Biochemist: The target is a DUF1854 domain-containing protein from Paenibacillus: MSNLVYYRPEQGSQAPIRLYRSPEGMLVLEMEGGRYDKIRIAYGLPRAIPEGYIAVLSHTGERIALIHHLQLLDEESRQEVQRELERVHLLPRIERIESIVSDQDGWMWHVRTTCGDETIVLHAADEQLHQLSPSRWIIVNFNDHRCELQDLSALDVASRRQAEGWLRQYG

The starting minibinder is: SLAENILKYLLKLAKKKPEVAARILKKVFDKGIIKLENIADALDVAKKFSEKDQKMIFKKMDEVVAKSQ

This is the structural model for those sequences.
């Protein structure tokens, strides 16, 4: 990520960035140089400095900005980022698989979860898939979001067939 | 680049032996190999380190950022 914006305003500071939700509920980043819709938030060093080095990701998983610490944000932006980080910490369960489509080097799973619709980007199955039992999987998304296939056998038939077929071949 | 290659190797090593990866990453920082453009990849390597090792890496990253400003 050679064009990553490092946000650490000091005396004589950078223009402030702002993070907010659109009327449609999508998280938006506004900064000098652009407005980015459908962004995601990820932890940097969660075990030591949970509010430090927070990443802002595009909808495709590309890092757009790195926030040195959340305390540097205006209050409204900070609250929205904290709320999104809490959402990421939850373990959303996949309730339905709408589609699994390929691209050049990987796969996109378009899913509905207990926390809303998600796109899972899978490039390295050995790093992103963790089988906990015969029917239970944890899938690590590109932006450190995790989703759970809690019970493959409990999915609707269309979802289950897609997941089982894919996992048999690539899992 | 050298930094990119080392961090790619360390990402794989961190899955198996995170404490060893942390020791190596500290040395890589100390040699001045990690620049501002490498911080995101270093965060990926350190993501699953222990609390102690993440605190050490945080300090090293802050030093790189300070030198770049």
């Amino acid at each position: 990520m050679s064009n990553l914006v490092y946000y650490r305003p000091e005396q004589g500071s950078q223009a402030p960035i702002r993070l907010y939700r659109s009327p449609e509920g999508m998280l938006v980043l506004e900064m000098e140089g652009g407005r980015y819709d459908k962004i995601r938030i990820a932890y940097g060093l969660p075990r030591a400095i949970p509010e430090g080095y927070i990443a802002v990701l595009s909808h495709t998983g590309e890092r757009i900005a790195l926030i040195h610490h959340l305390q540097l944000l205006d209050e409204e932006s900070r609250q929205e980022v904290q709320r999104e980080l809490e959402r990421v910490h939850l373990l959303p369960r996949i309730e339905r698989i709408e589609s699994i489509v390929s691209d050049q080097d990987g796969w996109m799973w378009h899913v509905r979860t207990t926390c809303g619709d998600e796109t899972i980007v899978l490039h390295a199955a050995d790093e992103q898939l963790h089988q906990l039992s015969p029917s239970r999987w944890i899938i690590v998304n590109f932006n450190d979001h995790r989703c759970e296939l809690q019970d493959l056998s409990a999915l609707d038939v269309a979802s289950r067939r897609q997941a089982e077929g894919w996992l048999r071949q690539y899992g | 680049s050298l930094a990119e290659n080392i961090l790619k190797y360390l990402l794989k090593l961190a899955k198996k032996k995170p404490e060893v990866a942390a020791r190596i990453l500290k040395k890589v920082f100390d040699k001045g190999i990690i620049k501002l453009e490498n911080i995101a990849d270093a965060l990926d390597v350190a993501k699953k380190f222990s609390e102690k090792d993440q605190k050490m890496i945080f300090k090293k990253m802050d030093e790189v950022v300070a030198k770049s400003q």

Structural biologist: Every structure and binding outcome here is a computational prediction, not a measurement.

Biochemist: Is swapping binder Lys55 to Arg favourable for binding?

Structural biologist: Yes, it is predicted to be favourable, and this candidate becomes the current lead. Both side chains rest against target Ala48 from helix 4 and both are positive, so the contacts leave the gain unexplained.

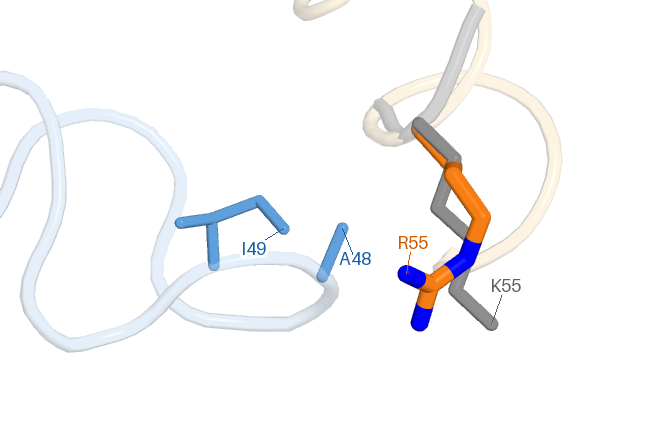
Lys55 to Arg beside target Ala48 and Ile49, with the old side chain gray, the new one orange and target residues blue. In every panel, a dashed line is a polar contact in that particular model; a bond that most other predictions lack is treated as absent in the text.

Biochemist: Is Glu37 to Lys an improvement over the current lead?

Structural biologist: No, it's a large predicted step backward. This loop glutamate has no steady target contact, yet reversing its charge leaves no reliable binding arrangement. Longer-range electrostatics may matter.

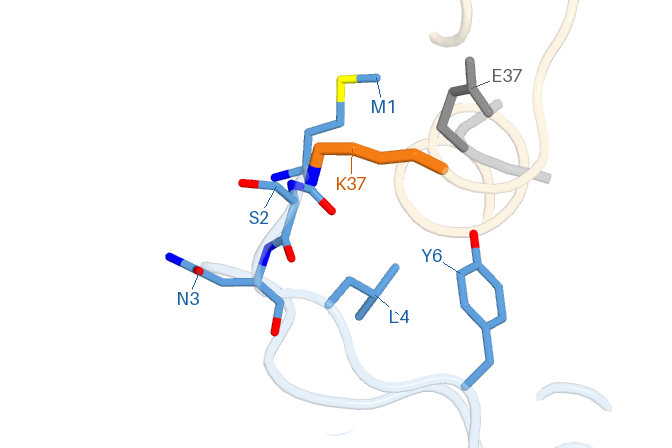
Glu37 to Lys, overlaid on the earlier pose, near target Met1, Leu4 and Tyr6.

Biochemist: Up, down or flat: how does Ile39 to Met affect binding?

Structural biologist: Flat, as modelled, so the lead stands. In helix 3, isoleucine nestles against target Tyr6 and Tyr53, whereas the more flexible methionine only grazes Tyr53 and Leu66.

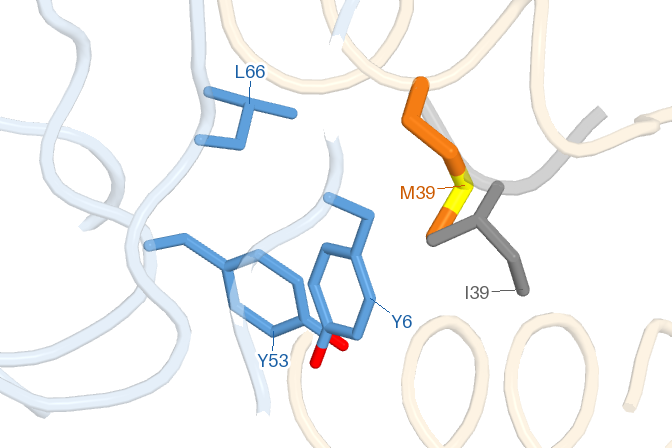
Ile39 to Met, with target Tyr6, Tyr53 and Leu66.

Biochemist: How does binding shift, if at all, with Gln54 to Ile?

Structural biologist: The prediction shifts sharply downward. From helix 4, glutamine lies against target Leu45 and Arg47 and hydrogen-bonds to the backbone of Arg47 and Ala48. Isoleucine's side chain cannot form those bonds, which may be why no convincing complex emerges.

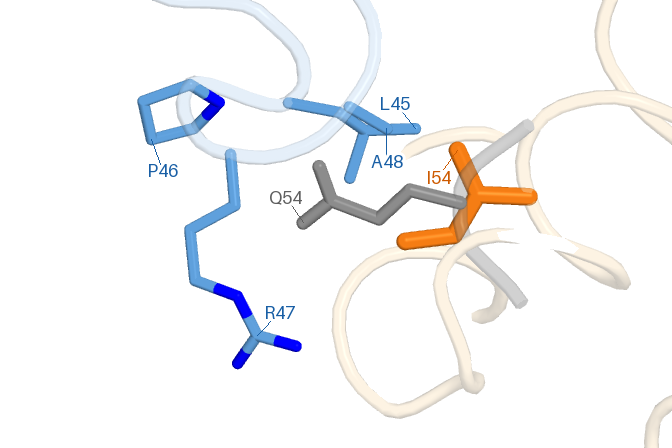
Gln54 to Ile, with target Leu45, Arg47 and Ala48.

Biochemist: Does Leu43 to Phe represent an improvement?

Structural biologist: No, a major predicted regression, with no dependable placement of the binder. This helix 3 leucine fits among target Gly44, Leu45, Tyr53 and Leu66, where a rigid aromatic ring is probably too bulky.

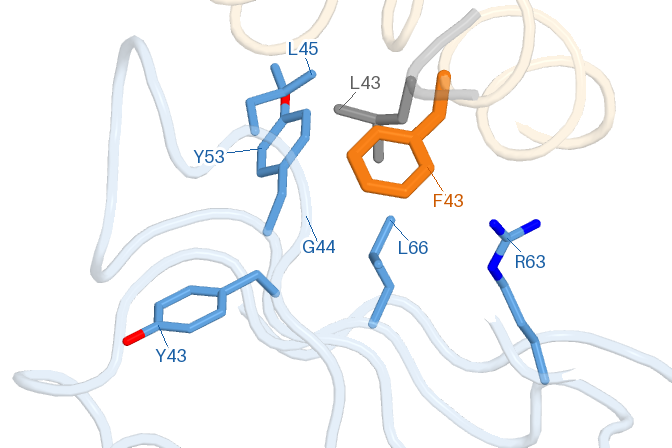
Leu43 to Phe, with target Gly44, Leu45, Tyr53 and Leu66.

Biochemist: Verdict on Gln54 to His?

Structural biologist: Detrimental, by prediction. Histidine still touches target Leu45 but loses glutamine's hydrogen bonds. Binder Lys47 picks up target Gly44, but the backbones of binder Lys48 and Phe49 release target Arg47, and binder Leu43 leaves target Leu66.

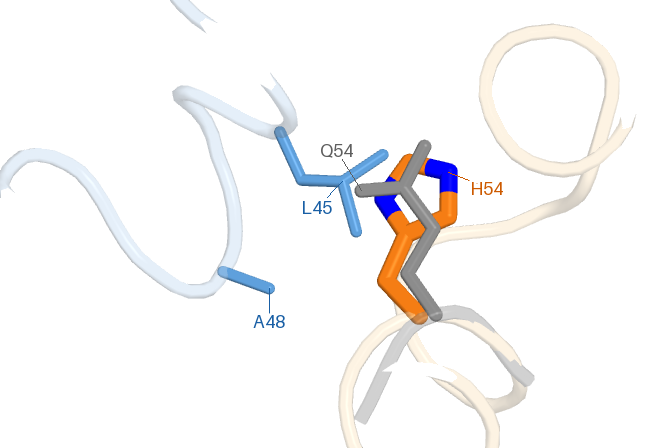
Gln54 to His near target Leu45 and Ala48, with the old binder overlaid on the new pose.

Biochemist: Is Gln54 to Ala a favourable change?

Structural biologist: No, it is computed to be unfavourable. Alanine only brushes target Leu45 and Ala48, with no polar group to replace the hydrogen bonds. Binder Lys47 also comes close to target Arg63, which may repel it.

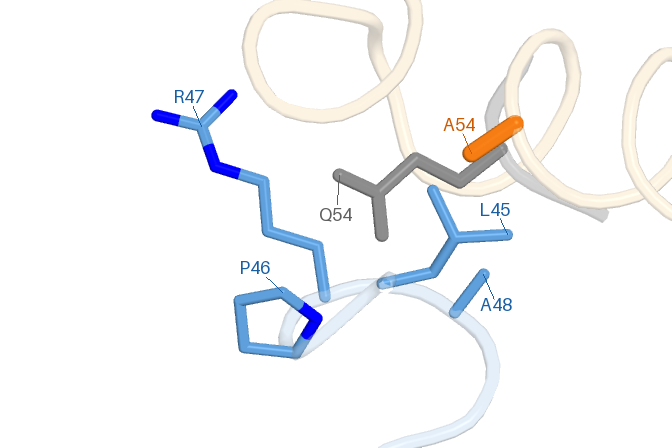
Gln54 to Ala, with target Leu45, Arg47 and Ala48.

Biochemist: Does Ala46 to Tyr improve on the current lead?

Structural biologist: No, it's a big step backward in the predictions, leaving the docking uncertain. This helix 3 alanine just skims target Leu45, and there may be no room for tyrosine's ring.

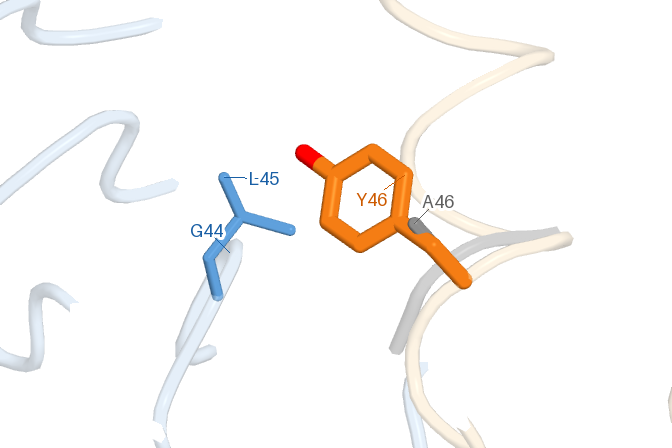
Ala46 to Tyr, overlaid on the earlier pose, near target Gly44 and Leu45.

Biochemist: Up, down or flat for Asp62 to Tyr?

Structural biologist: Far down, as modelled. Aspartate in helix 4 hydrogen-bonds to target Tyr53 and His68. Tyrosine merely leans on His68, apparently a poor substitute for those bonds. Binder Ile39 also loses target Tyr53, and binder Arg55 loses target Ala48.

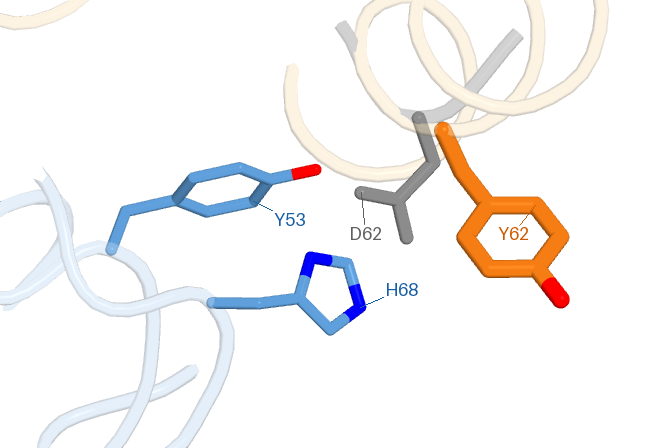
Asp62 to Tyr, with target Tyr53 and His68.

Biochemist: Does binding shift with Glu37 to Asp?

Structural biologist: No real shift is predicted, so glutamate stays. Neither residue holds a steady target contact. Since a shorter acid is tolerated and lysine is not, charge may count for more than reach.

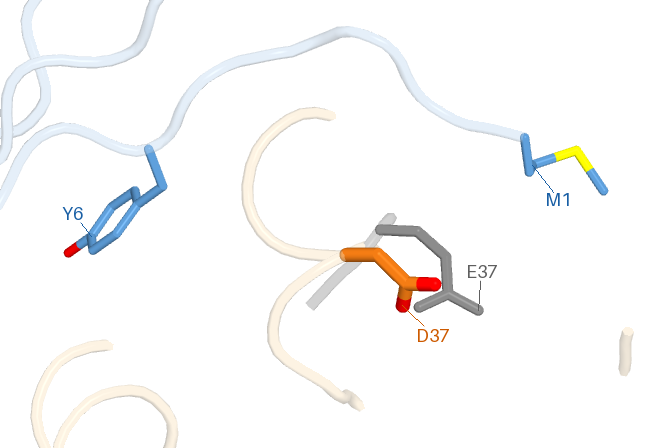
Glu37 to Asp, with target Met1 and Tyr6.

Biochemist: Does Gln54 to Phe represent an improvement?

Structural biologist: No, a severe predicted regression, without a trustworthy bound pose. The ring cannot reproduce glutamine's hydrogen bonds to target Arg47 and Ala48, and may crowd their loop.

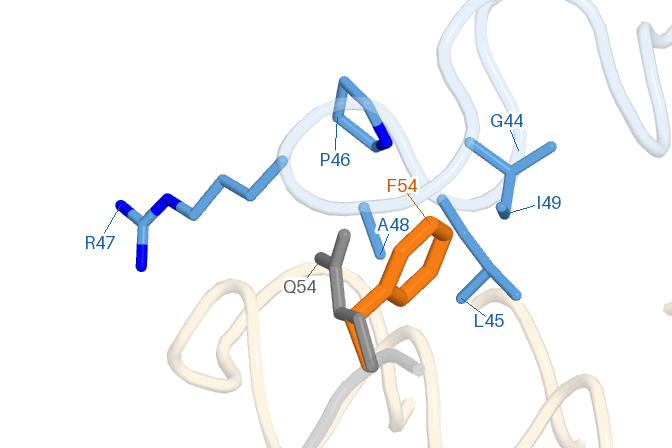
Gln54 to Phe, overlaid on the earlier pose, beside target Gly44 through Ile49.

Biochemist: Verdict on Ala40 to Asp?

Structural biologist: Detrimental, as computed. Alanine in helix 3 sits against target Arg63. Aspartate keeps that contact and adds target Leu4, but forms no salt bridge, so it may be partly burying a charge without compensation.

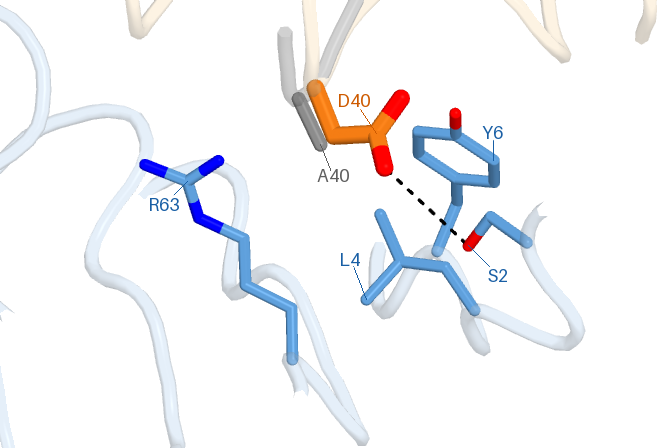
Ala40 to Asp, with target Leu4, Tyr6 and Arg63.

Biochemist: Is Lys48 to Asn a favourable swap?

Structural biologist: Yes, favourable in the predictions, and it joins Arg55 in the current lead. Either loop residue hydrogen-bonds to target Arg47 through its own backbone, so the contacts don't explain the gain. Removing a positive charge near that arginine might help.

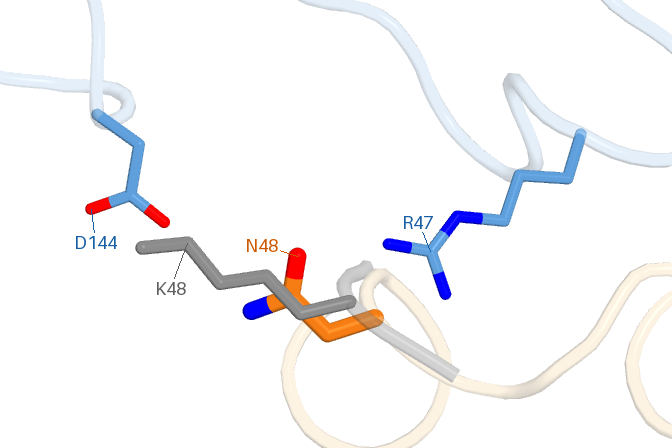
Lys48 to Asn, with target Arg47 and Asp144.

Biochemist: Is Met61 to Val an improvement over that lead?

Structural biologist: No, it's predicted to be on par, so methionine stays. Both hydrophobic side chains meet target Tyr53 from helix 4. Some other contacts drop away, including binder Ile39's with that tyrosine, at no evident cost.

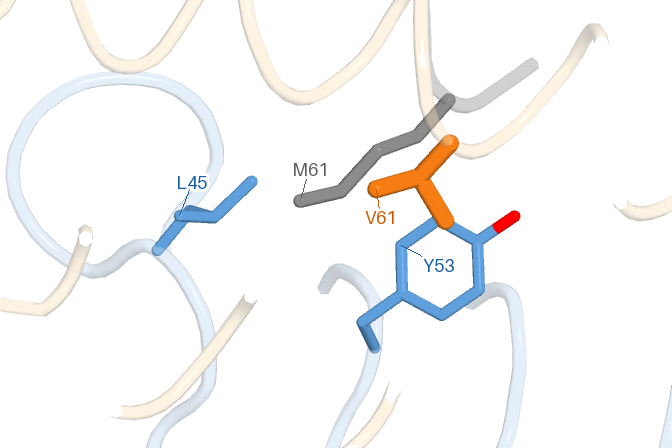
Met61 to Val, with target Leu45 and Tyr53.

Biochemist: Up, down or flat for Ile39 to Ala?

Structural biologist: Up, by prediction, and the current lead takes on this swap. Isoleucine presses on target Tyr6 and Tyr53, while alanine scarcely reaches Tyr6. Binder Ile57 now meets target Leu45, although binder Leu43 and Val65 shed some contacts. A smaller side chain may let the helices settle differently.

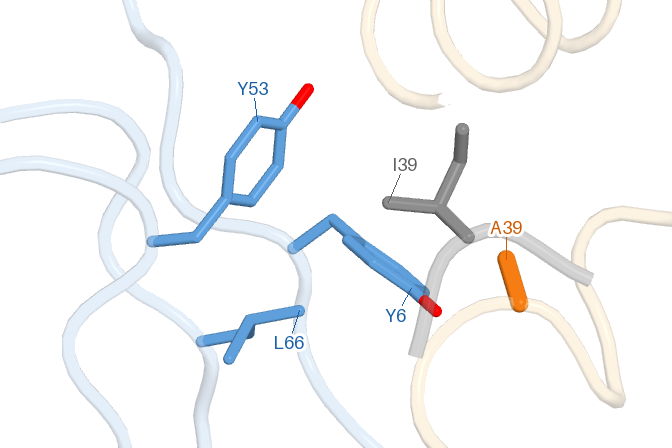
Ile39 to Ala, with target Tyr6, Tyr53 and Leu66.

Biochemist: How does binding shift, if at all, with Phe58 to Ile?

Structural biologist: Modelled binding shifts steeply downward. This helix 4 ring spans target Leu45, Ile49 and Tyr53, whereas isoleucine trades Tyr53 for Ala48. The binder moves, and its Asn48 and Gln54 lose their hydrogen bonds to target Arg47, suggesting that the ring helps position it.

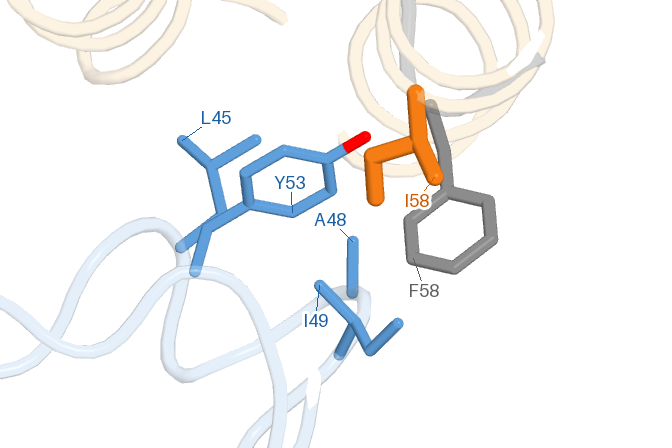
Phe58 to Ile near target Leu45, Ala48, Ile49 and Tyr53, with the old binder overlaid on the new pose.

Biochemist: Does Gln54 to Phe represent an improvement when made in this newer lead?

Structural biologist: No, again a large predicted regression, with no credible docking. The intervening swaps apparently cannot make up for glutamine's bonds to the target backbone.

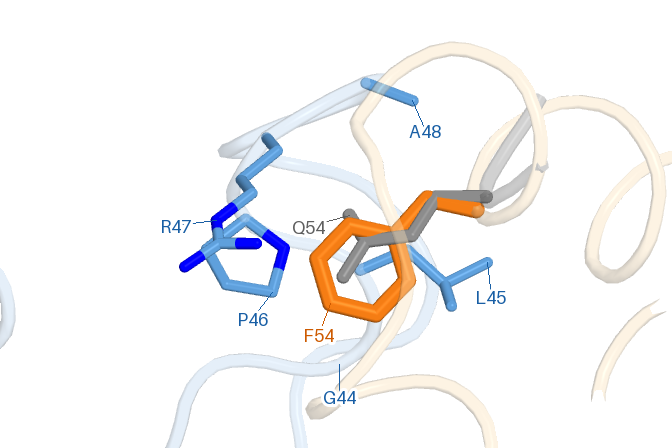
Gln54 to Phe, overlaid on the earlier pose, beside target Gly44 through Ala48.

Biochemist: Verdict on Glu51 to Asp?

Structural biologist: Neutral, as computed, so the lead is unchanged. Glutamate in helix 4 touches target Arg47 and Ala48. The shorter aspartate keeps only Ala48, suggesting that the other contact is dispensable.

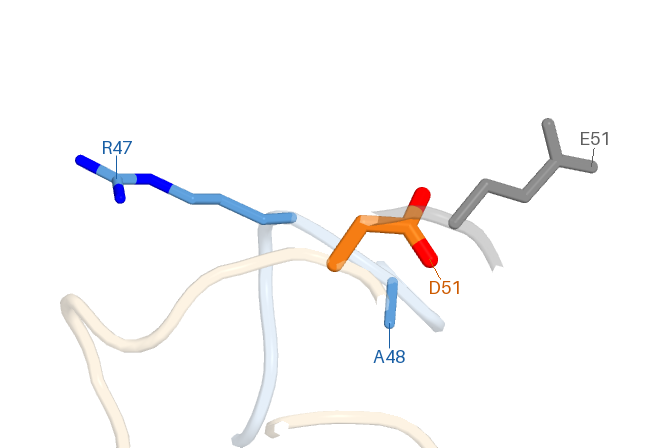
Glu51 to Asp, with target Arg47 and Ala48.

Biochemist: Is Asp62 to His favourable?

Structural biologist: No, it is predicted to be strongly unfavourable. Histidine only grazes target Arg8 and Tyr53, and the hydrogen bonds to Tyr53 and His68 vanish. Polarity alone seems insufficient; aspartate's compact shape or negative charge probably matters.

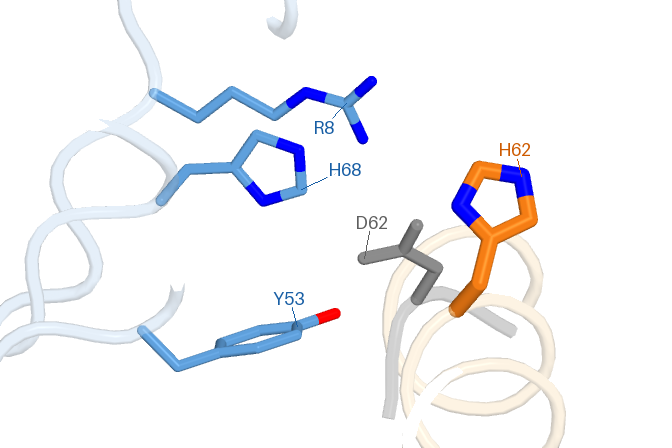
Asp62 to His, with target Arg8, Tyr53 and His68.

Biochemist: Which candidate is best overall?

Structural biologist: The one combining Lys55 to Arg, Lys48 to Asn and Ile39 to Ala, which is predicted to bind far better than the start, with a confidently modelled interface: SLAENILKYLLKLAKKKPEVAARILKKVFDKGIIKLENAADALDVAKNFSEKDQRMIFKKMDEVVAKSQ

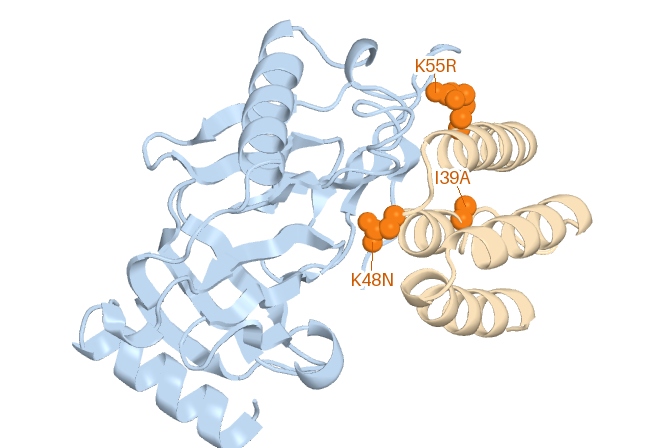
The final complex, with the target pale blue, the binder pale orange and side chains that differ from the start as orange spheres.

Biochemist: What does this target want from a binder?

Structural biologist: The predictions favour a hydrophobic patch over target Leu45 and Tyr53, built around leucine at binder position 43 and an aromatic ring at 58, with support from binder Ile57 and Met61. Around it they favour specific polar partners: glutamine at 54 for the backbone of target Arg47 and Ala48, and aspartate at 62 for target Tyr53 and His68. In the final model, the binder backbone at 48 and 49 also holds target Arg47, and binder Asp41 and Asp44 form salt bridges with target Arg63, though no swap tests those bridges.

Elsewhere on the binder, the predictions prefer alanine at 39, asparagine at 48 and arginine at 55, and tolerate aspartate at 37 or 51 and valine at 61. They argue against aromatic bulk at 43 or 46, lysine at 37, aspartate at 40, isoleucine at 58, and giving up the hydrogen bonds of Gln54 or Asp62.